The starting design was an antibody Fv modelled against a cobalamin biosynthesis protein from Bacillales, where it sat across two helical stretches and the loops that follow them.

Target sequence: MTTWNLKGTKSHLFICNGSSCMRKGGEEVTQAVRDEIGLLGLDEEVHTTRTRCNGRCKDACVVIAYPEGTWYRVDSPEIGRQIVRDMHEPILETHKVYQFVNGEMSPNPAASALVGISKKK

Starting design: VH: QVQLVQSGAEVKKPGASVKVSCKAFGYTFIRYLVHWVRQAPGQGLEWVGWILPNRGRTNYAQKFQGRVTMTRDTSISTAYMELSRLRSDDTAVYYCARQSYEETGLDIWGQGTMVTVSS VL: DIQMTQSPSSVSASVGDRVTIACRASESVKNHFNWYQQRPGKAPQLLIYAASKLQSGVPSRFSGSGSGTDFTLTINSLQPEDFATYYCQQQNGPTATFGGGTKLEIK

Structure prediction before any mutation:
């Protein structure tokens, strides 16, 4: 079966499996997130996708939460599990490296987020 | 120090209800599942269910569905288990236990609460 | 529900012996599998988590192995404080299941 029924999904987590993220524990983060979803019986509410590189290698491992549009630095399996349990937990604030503010993605000062290299000259 | 402290022993008649409390110390209560496990005299461990305290999500063993209710009060870091329509085979020590945040093991256990159901 | 079959139900052994306890799951639980020790009159204590990892403070004479459906707890060079009842447990999903227990007694 290659096509999932996504009706009823409340959260979609994109888990970076690009080379840099995988070297910094991306597989462990992926497994922890998916195990937590199963443990809590959330398979019909939370969908996960492994992605290739997302262009934020200094924030490895990157997890992006839809529909919120928040980009997390998930530097341990424990933070991955916490995202599944409750995205509004205060401990996660220092892990939200980019988020949408007034329709634009902005670095989050609370996470000491690197702005990154400009794409333009 | 991380610990779980449970309410005292209870003696109940068949048909009554019992509510056991489990107070958490030394860790962030809302981040960890709290499981309830019982043990009848001379018997093995039997899983009753868990609660995730942050939003109160629960999951119960099928055997207890409809008779058990797990709740919490996050302001005092306390989990509760209520078992209704008690019968003599509910006589057991009831334990609460914390599931490790990083792994699935039950790493901290309460001291147990003896519930005796007799006529 | 996943059934956990634990064997033997009891074992007699001497201090210094090597003891092996087995647990079988009715379906794969991957490594979401734990071992507990319960001394008489006391609450259970976690020994092994994730099938093979020692909980903090647990002596290195304890080891766990296995994955999927077949799991083993081994105690090398048995000590007097190891005489207790041992339980396996799975949590590969939203429900948990304990094995029936193995009572380890002094010969």
């Amino acid at each position: 079966m290659t096509t999932w029924n996504l009706k009823g999904t409340k959260s979609h987590l994109f888990i970076c499996n690009g080379s840099s993220c995988m070297r910094k524990g991306g597989e462990e983060v992926t497994q922890a997130v998916r195990d937590e979803i199963g443990l809590l019986g959330l398979d019909e509410e939370v969908h996960t996708t492994r992605t290739r590189c997302n262009g934020r290698c200094k924030d490895a491992c990157v997890v992006i939460a839809y529909p919120e549009g928040t980009w997390y630095r998930v530097d341990s399996p424990e933070i991955g599990r916490q995202i599944v349990r409750d995205m509004h937990e205060p401990i996660l604030e220092t892990h939200k490296v980019y988020q949408f503010v007034n329709g634009e993605m902005s670095p989050n000062p609370a996470a000491s987020a690197l702005v990154g290299i400009s794409k333009k000259k | 120090q991380v610990q779980l402290v449970q309410s005292g022993a209870e003696v109940k008649k068949p048909g009554a209800s019992v509510k056991v409390s489990c107070k958490a110390f030394g860790y962030t209560f809302i981040r960890y599942l709290v499981h309830w496990v019982r043990q009848a005299p001379g018997q093995g461990l039997e899983w009753v269910g868990w609660i995730l305290p942050n939003r109160g999500r629960t999951n119960y063993a099928q055997k207890f569905q409809g008779r058990v209710t797990m709740t919490r009060d996050t302001s005092i870091s306390t989990a509760y288990m209520e078992l209704s329509r008690l019968r003599s085979d509910d006589t057991a020590v009831y334990y609460c236990a914390r599931q490790s945040y990083e792994e699935t093991g039950l790493d901290i256990w309460g001291q147990g609460t003896m519930v005796t159901v007799s006529s | 529900d996943i059934q956990m079959t634990q064997s033997p139900s009891s074992v007699s052994a001497s201090v210094g012996d090597r003891v092996t306890i087995a647990c079988r799951a009715s379906e794969s639980v991957k490594n979401h599998f734990n071992w507990y020790q319960q001394r008489p009159g006391k609450a259970p204590q976690l020994l092994i988590y994730a099938a093979s990892k020692l909980q903090s403070g647990v002596p290195s004479r304890f080891s766990g192995s296995g994955s999927g459906t077949d799991f083993t707890l081994t105690i090398n060079s048995l000590q007097p404080e190891d005489f207790a009842t041992y339980y396996c447990q799975q949590q590969n999903g939203p429900t948990a299941t304990f094995g029936g227990g193995t009572k380890l007694e002094i010969k």

Numbering is sequential along each chain; binder residues carry H: (heavy) or L: (light), and target residues have no prefix. H:Leu33, H:Trp50, H:Leu52 and L:Gln91 covered the hydrophobic pair Leu39 and Leu40. Around them, H:Arg31 and H:Asn54 hydrogen-bonded to Arg85, and H:Arg57 formed a salt bridge with Glu45. All structures and binding outcomes were computed, and none was measured.

With H:isoleucine 30 to arginine, the first mutation, the binder was predicted to bind more avidly. Isoleucine had only rested against Glu89, whereas arginine kept that contact and added a salt bridge. This charge pairing in CDR-H1 seemingly outweighed the loss of hydrogen bonds from H:Tyr101 to Glu78 and from H:Glu102 to Arg81. The variant became the parent, the running best on which further mutations were made.

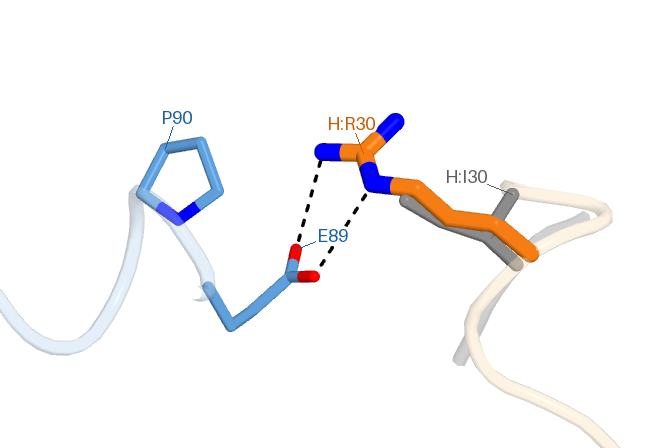
H:Isoleucine 30 to arginine near Glu89 and Pro90, with the old side chain gray, the new one orange and target residues blue. These views use one predicted model apiece and draw its polar contacts as dashes; the discussion ignores those that don't recur across predictions.

Round two introduced H:arginine 31 to lysine, H:leucine 33 to phenylalanine, H:tryptophan 50 to phenylalanine and H:glutamate 103 to histidine, and the result was a steep decline in predicted binding. In the parent, H:Arg31 had engaged Arg85 and Glu89, H:Leu33 and H:Trp50 had covered the leucine pair, and H:Glu103 had lacked a stable partner. The variant could not be placed reliably, and no single mutation could be blamed.

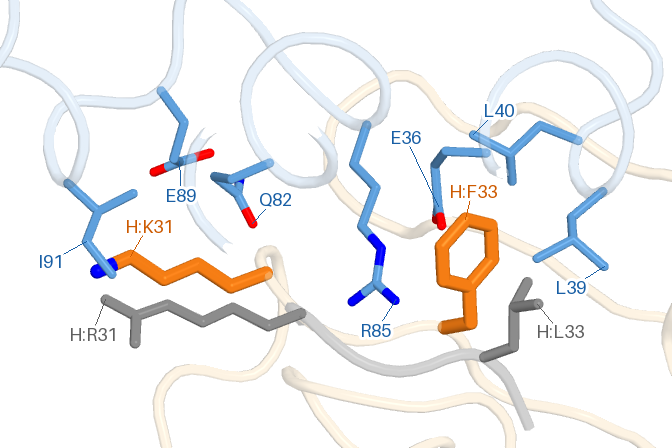
H:Arginine 31 to lysine and H:leucine 33 to phenylalanine, with Leu39, Leu40, Arg85 and Glu89.

When edited by H:asparagine 54 to histidine, the binder was expected to bind less strongly. Asparagine had hydrogen-bonded to the Arg85 backbone; histidine instead bonded to and lay against Asp86. Although packing was gained elsewhere, the small amide apparently suited this site better than the ring, and the parent was retained.

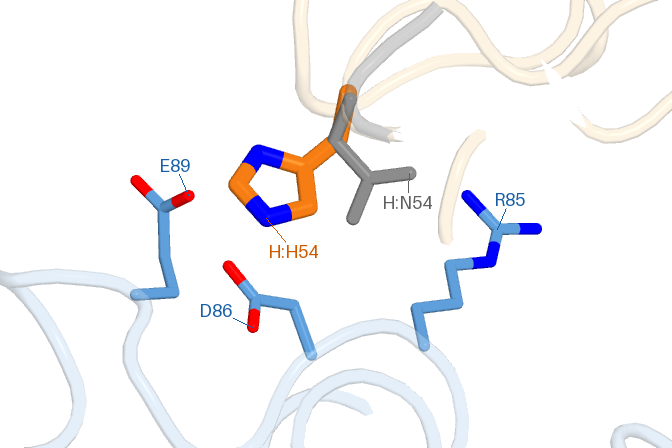
H:Asparagine 54 to histidine, with Arg85, Asp86 and Glu89.

The variant combining H:arginine 57 to tryptophan, H:glutamine 99 to leucine, L:glycine 93 to methionine and L:proline 94 to methionine showed far poorer predicted binding. H:Arg57 had bound Glu45 and the backbone of Leu40 and Gly41, while the other residues lay along Gly38, Leu39 and Gly41. Lost charge pairing or crowding could have been responsible, but no dependable model emerged.

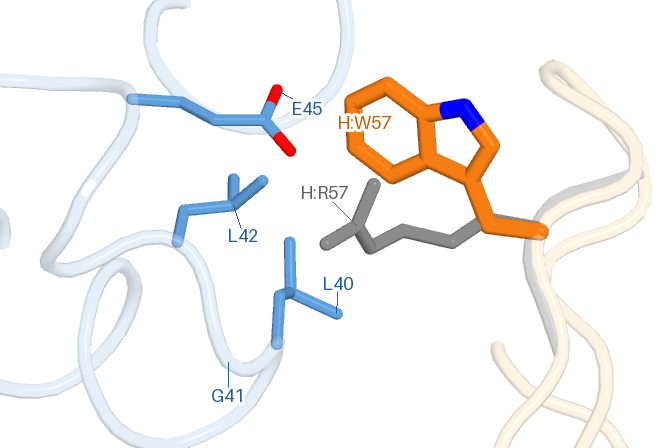
H:Arginine 57 to tryptophan, laid onto the parent's pose beside Leu40, Gly41, Leu42 and Glu45.

Bearing H:arginine 55 to asparagine, the binder had essentially unchanged computed affinity. A salt bridge to Asp86 gave way to a glancing contact with Arg85, while H:Asn54 gained a possibly compensating hydrogen bond to Asp86. The parent stood.

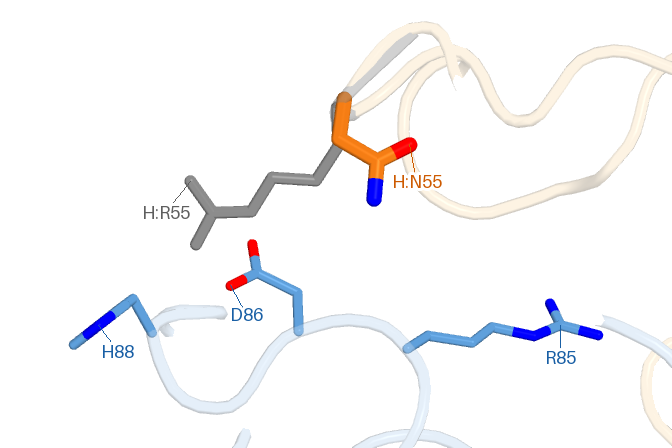
H:Arginine 55 to asparagine, with Arg85, Asp86 and His88.

With H:tyrosine 101 to asparagine in round six, the binder was expected to bind much as before. Ring packing on Glu78 was exchanged for a hydrogen bond to Arg85, and H:Thr104 replaced H:Leu33 against Leu39. The trade appeared even and was not adopted.

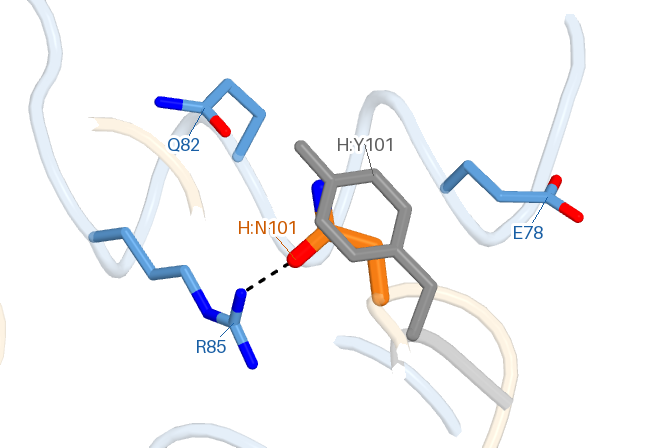
H:Tyrosine 101 to asparagine, with Glu78, Gln82 and Arg85.

Introducing H:glutamine 99 to leucine alone gave no clear shift in predicted binding. Glutamine had lain against Leu39, whereas leucine only grazed Arg85, and H:Tyr101 lost its packing on Glu78. This CDR-H3 position seemed tolerant of either side chain, and the parent was kept.

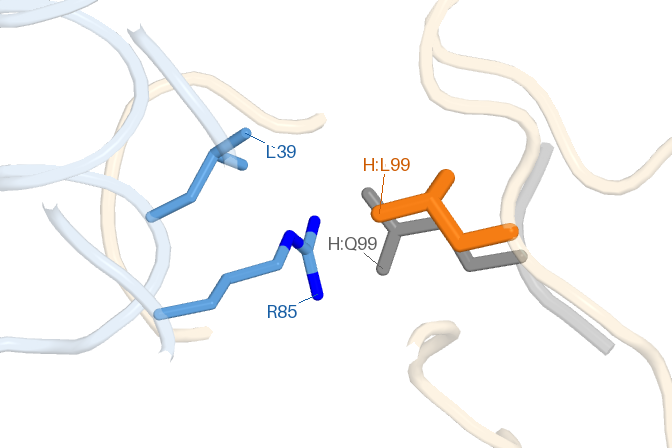
H:Glutamine 99 to leucine, with Leu39 and Arg85.

When edited by L:glycine 93 to serine, the binder was predicted to bind far less strongly. The glycine in CDR-L3 had only brushed Gly38 and Leu39, and the variant had no reliable placement, so contacts did not explain the loss. The site may have lacked room for a side chain or required a backbone shape favoring glycine; either would also fit round four, which placed methionine here.

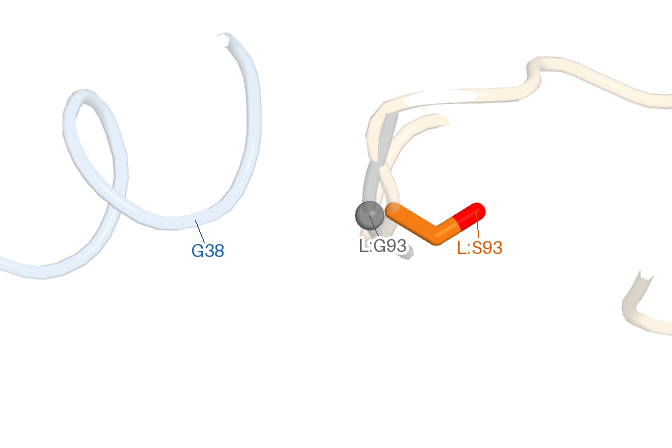
L:Glycine 93 to serine beside Gly38.

The round-nine variant, with H:leucine 52 to alanine, H:asparagine 54 to phenylalanine, H:arginine 55 to glycine and H:arginine 57 to lysine, showed much poorer computed binding. These CDR-H2 residues had supplied packing on Leu40, hydrogen bonds to the target backbone, and salt bridges to Asp86 and Glu45. Replacing them together probably removed too much support, although the new binding geometry was uncertain.

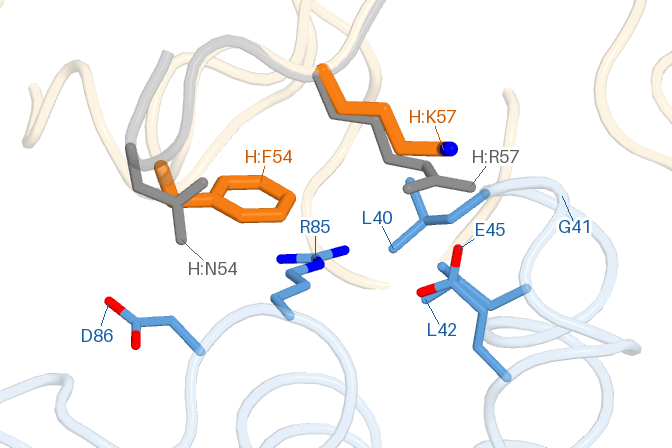
H:Arginine 57 to lysine and H:asparagine 54 to phenylalanine, with Leu40, Glu45, Arg85 and Asp86.

Bearing H:arginine 30 to isoleucine, H:arginine 55 to asparagine, H:glutamine 99 to leucine and H:glutamate 102 to proline, the binder was predicted to bind more strongly and became the parent. The salt bridges from H:Arg30 to Glu89 and H:Arg55 to Asp86 disappeared, but H:Arg31 and H:Asn54 settled against Met87, and H:Leu99 maintained contact with Leu39. Proline lightly touched Arg81, where glutamate had held no lasting contact, and may have stiffened CDR-H3. Its effect was never isolated, so the gain belonged to the combination.

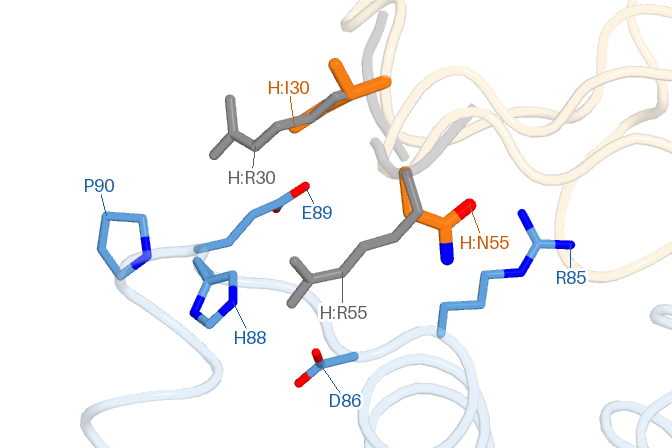
H:Arginine 30 to isoleucine and H:arginine 55 to asparagine, with Arg85, Asp86 and Glu89.

With L:histidine 32 to phenylalanine, the binder was expected to bind about as avidly as this new parent. Histidine had made no persistent contact there, while phenylalanine leaned on Asp35. A nonpolar ring presumably gained little beside a carboxylate, and it was not kept.

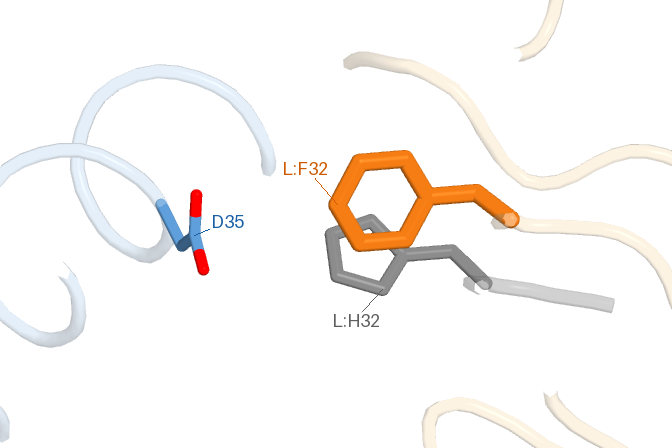
L:Histidine 32 to phenylalanine beside Asp35.

Introducing H:leucine 33 to serine produced no appreciable shift in modelled binding. The small polar residue gave up contact with Leu39 and Leu40, and hydrogen bonds from H:Arg31 to Arg85 and H:Arg57 to Gly41 also lapsed. The contacts did not account for this tolerance, and the parent remained.

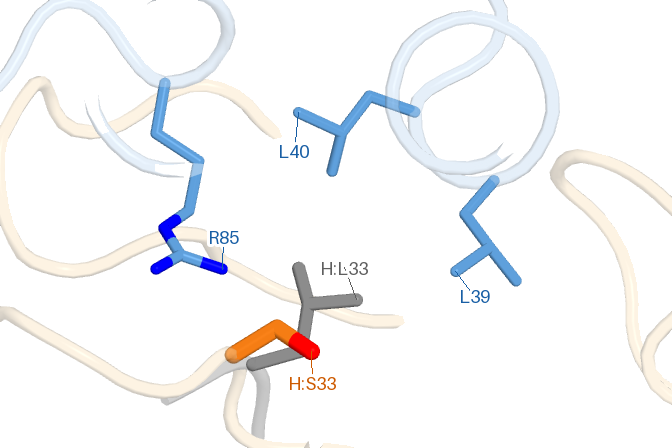
H:Leucine 33 to serine, with Leu39, Leu40 and Arg85.

When edited by H:serine 100 to methionine, the binder was predicted to bind more strongly, and the mutation was carried forward. Serine had lacked a stable partner, whereas methionine made a backbone hydrogen bond to Arg85. H:Pro102 now rested on Asp35 and Leu39, and H:Glu103 formed a salt bridge with Arg81, although H:Leu33 left Leu40. Methionine therefore probably acted by reseating CDR-H3 rather than by gripping the target with its side chain.

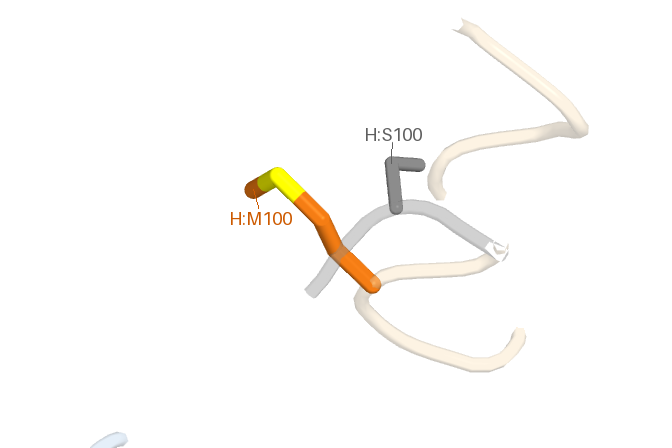
Close-up of H:serine 100 to methionine, with no target residue near enough to be drawn.

The variant carrying H:leucine 52 to isoleucine, H:asparagine 54 to histidine, H:tyrosine 101 to threonine and H:glutamate 103 to serine showed far poorer predicted binding. The parent residues had engaged Leu40 and the stretch from Glu78 to Met87, and their replacements yielded no trustworthy structure. H:His54 had been unfavorable alone and may have contributed again.

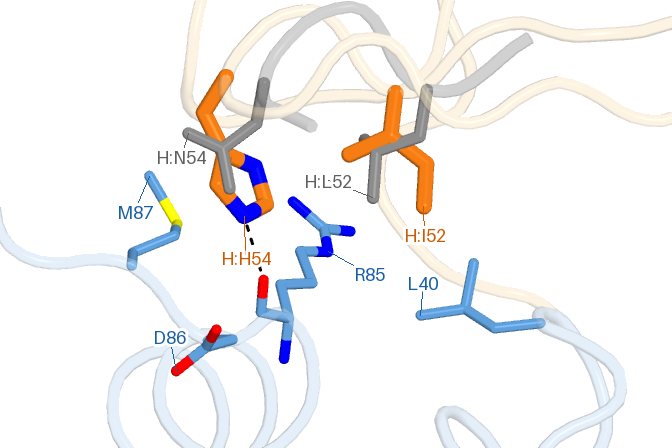
H:Asparagine 54 to histidine and H:leucine 52 to isoleucine, with Leu40, Arg85, Asp86 and Met87.

The best design overall was that of round thirteen, with a confidently modelled interface and far better predicted binding than the start. It carried H:Asn55, H:Leu99, H:Met100 and H:Pro102, the first mutation having been reversed.

Final design: VH: QVQLVQSGAEVKKPGASVKVSCKAFGYTFIRYLVHWVRQAPGQGLEWVGWILPNNGRTNYAQKFQGRVTMTRDTSISTAYMELSRLRSDDTAVYYCARLMYPETGLDIWGQGTMVTVSS VL: DIQMTQSPSSVSASVGDRVTIACRASESVKNHFNWYQQRPGKAPQLLIYAASKLQSGVPSRFSGSGSGTDFTLTINSLQPEDFATYYCQQQNGPTATFGGGTKLEIK

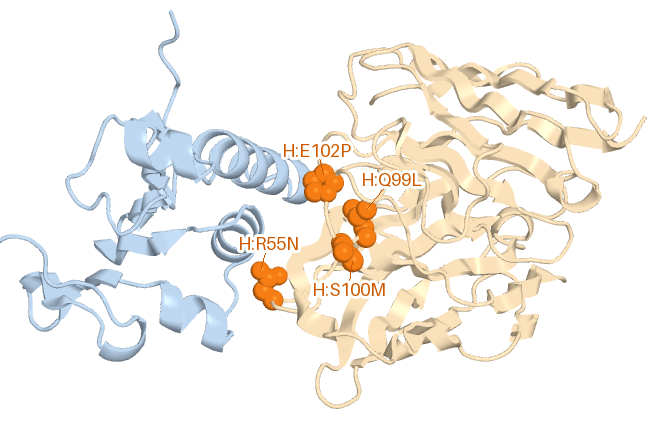
The final complex, with the target pale blue, the binder pale orange and side chains that differ from the start as orange spheres.

Overall, the predictions favored hydrophobic cover for Leu39 and Leu40, supplied here by H:Trp50, H:Leu52, H:Leu99 and H:Pro102, together with methionine at H:100. Around that core they favored a small amide at H:54 for the backbone of Arg85 and Asp86. The best design also paired H:Arg57 with Glu45, H:Arg31 with Glu89, H:Glu103 with Arg81 and L:Lys30 with Asp35, though none of these pairs was tested alone. Positions H:33, H:55, H:99, H:101 and L:32 tolerated the single mutations tried, and a positive charge at H:30 helped in one setting but was dispensable. The predictions argued against replacing L:Gly93, placing histidine at H:54, or changing several of the CDR-H2 contact residues at once.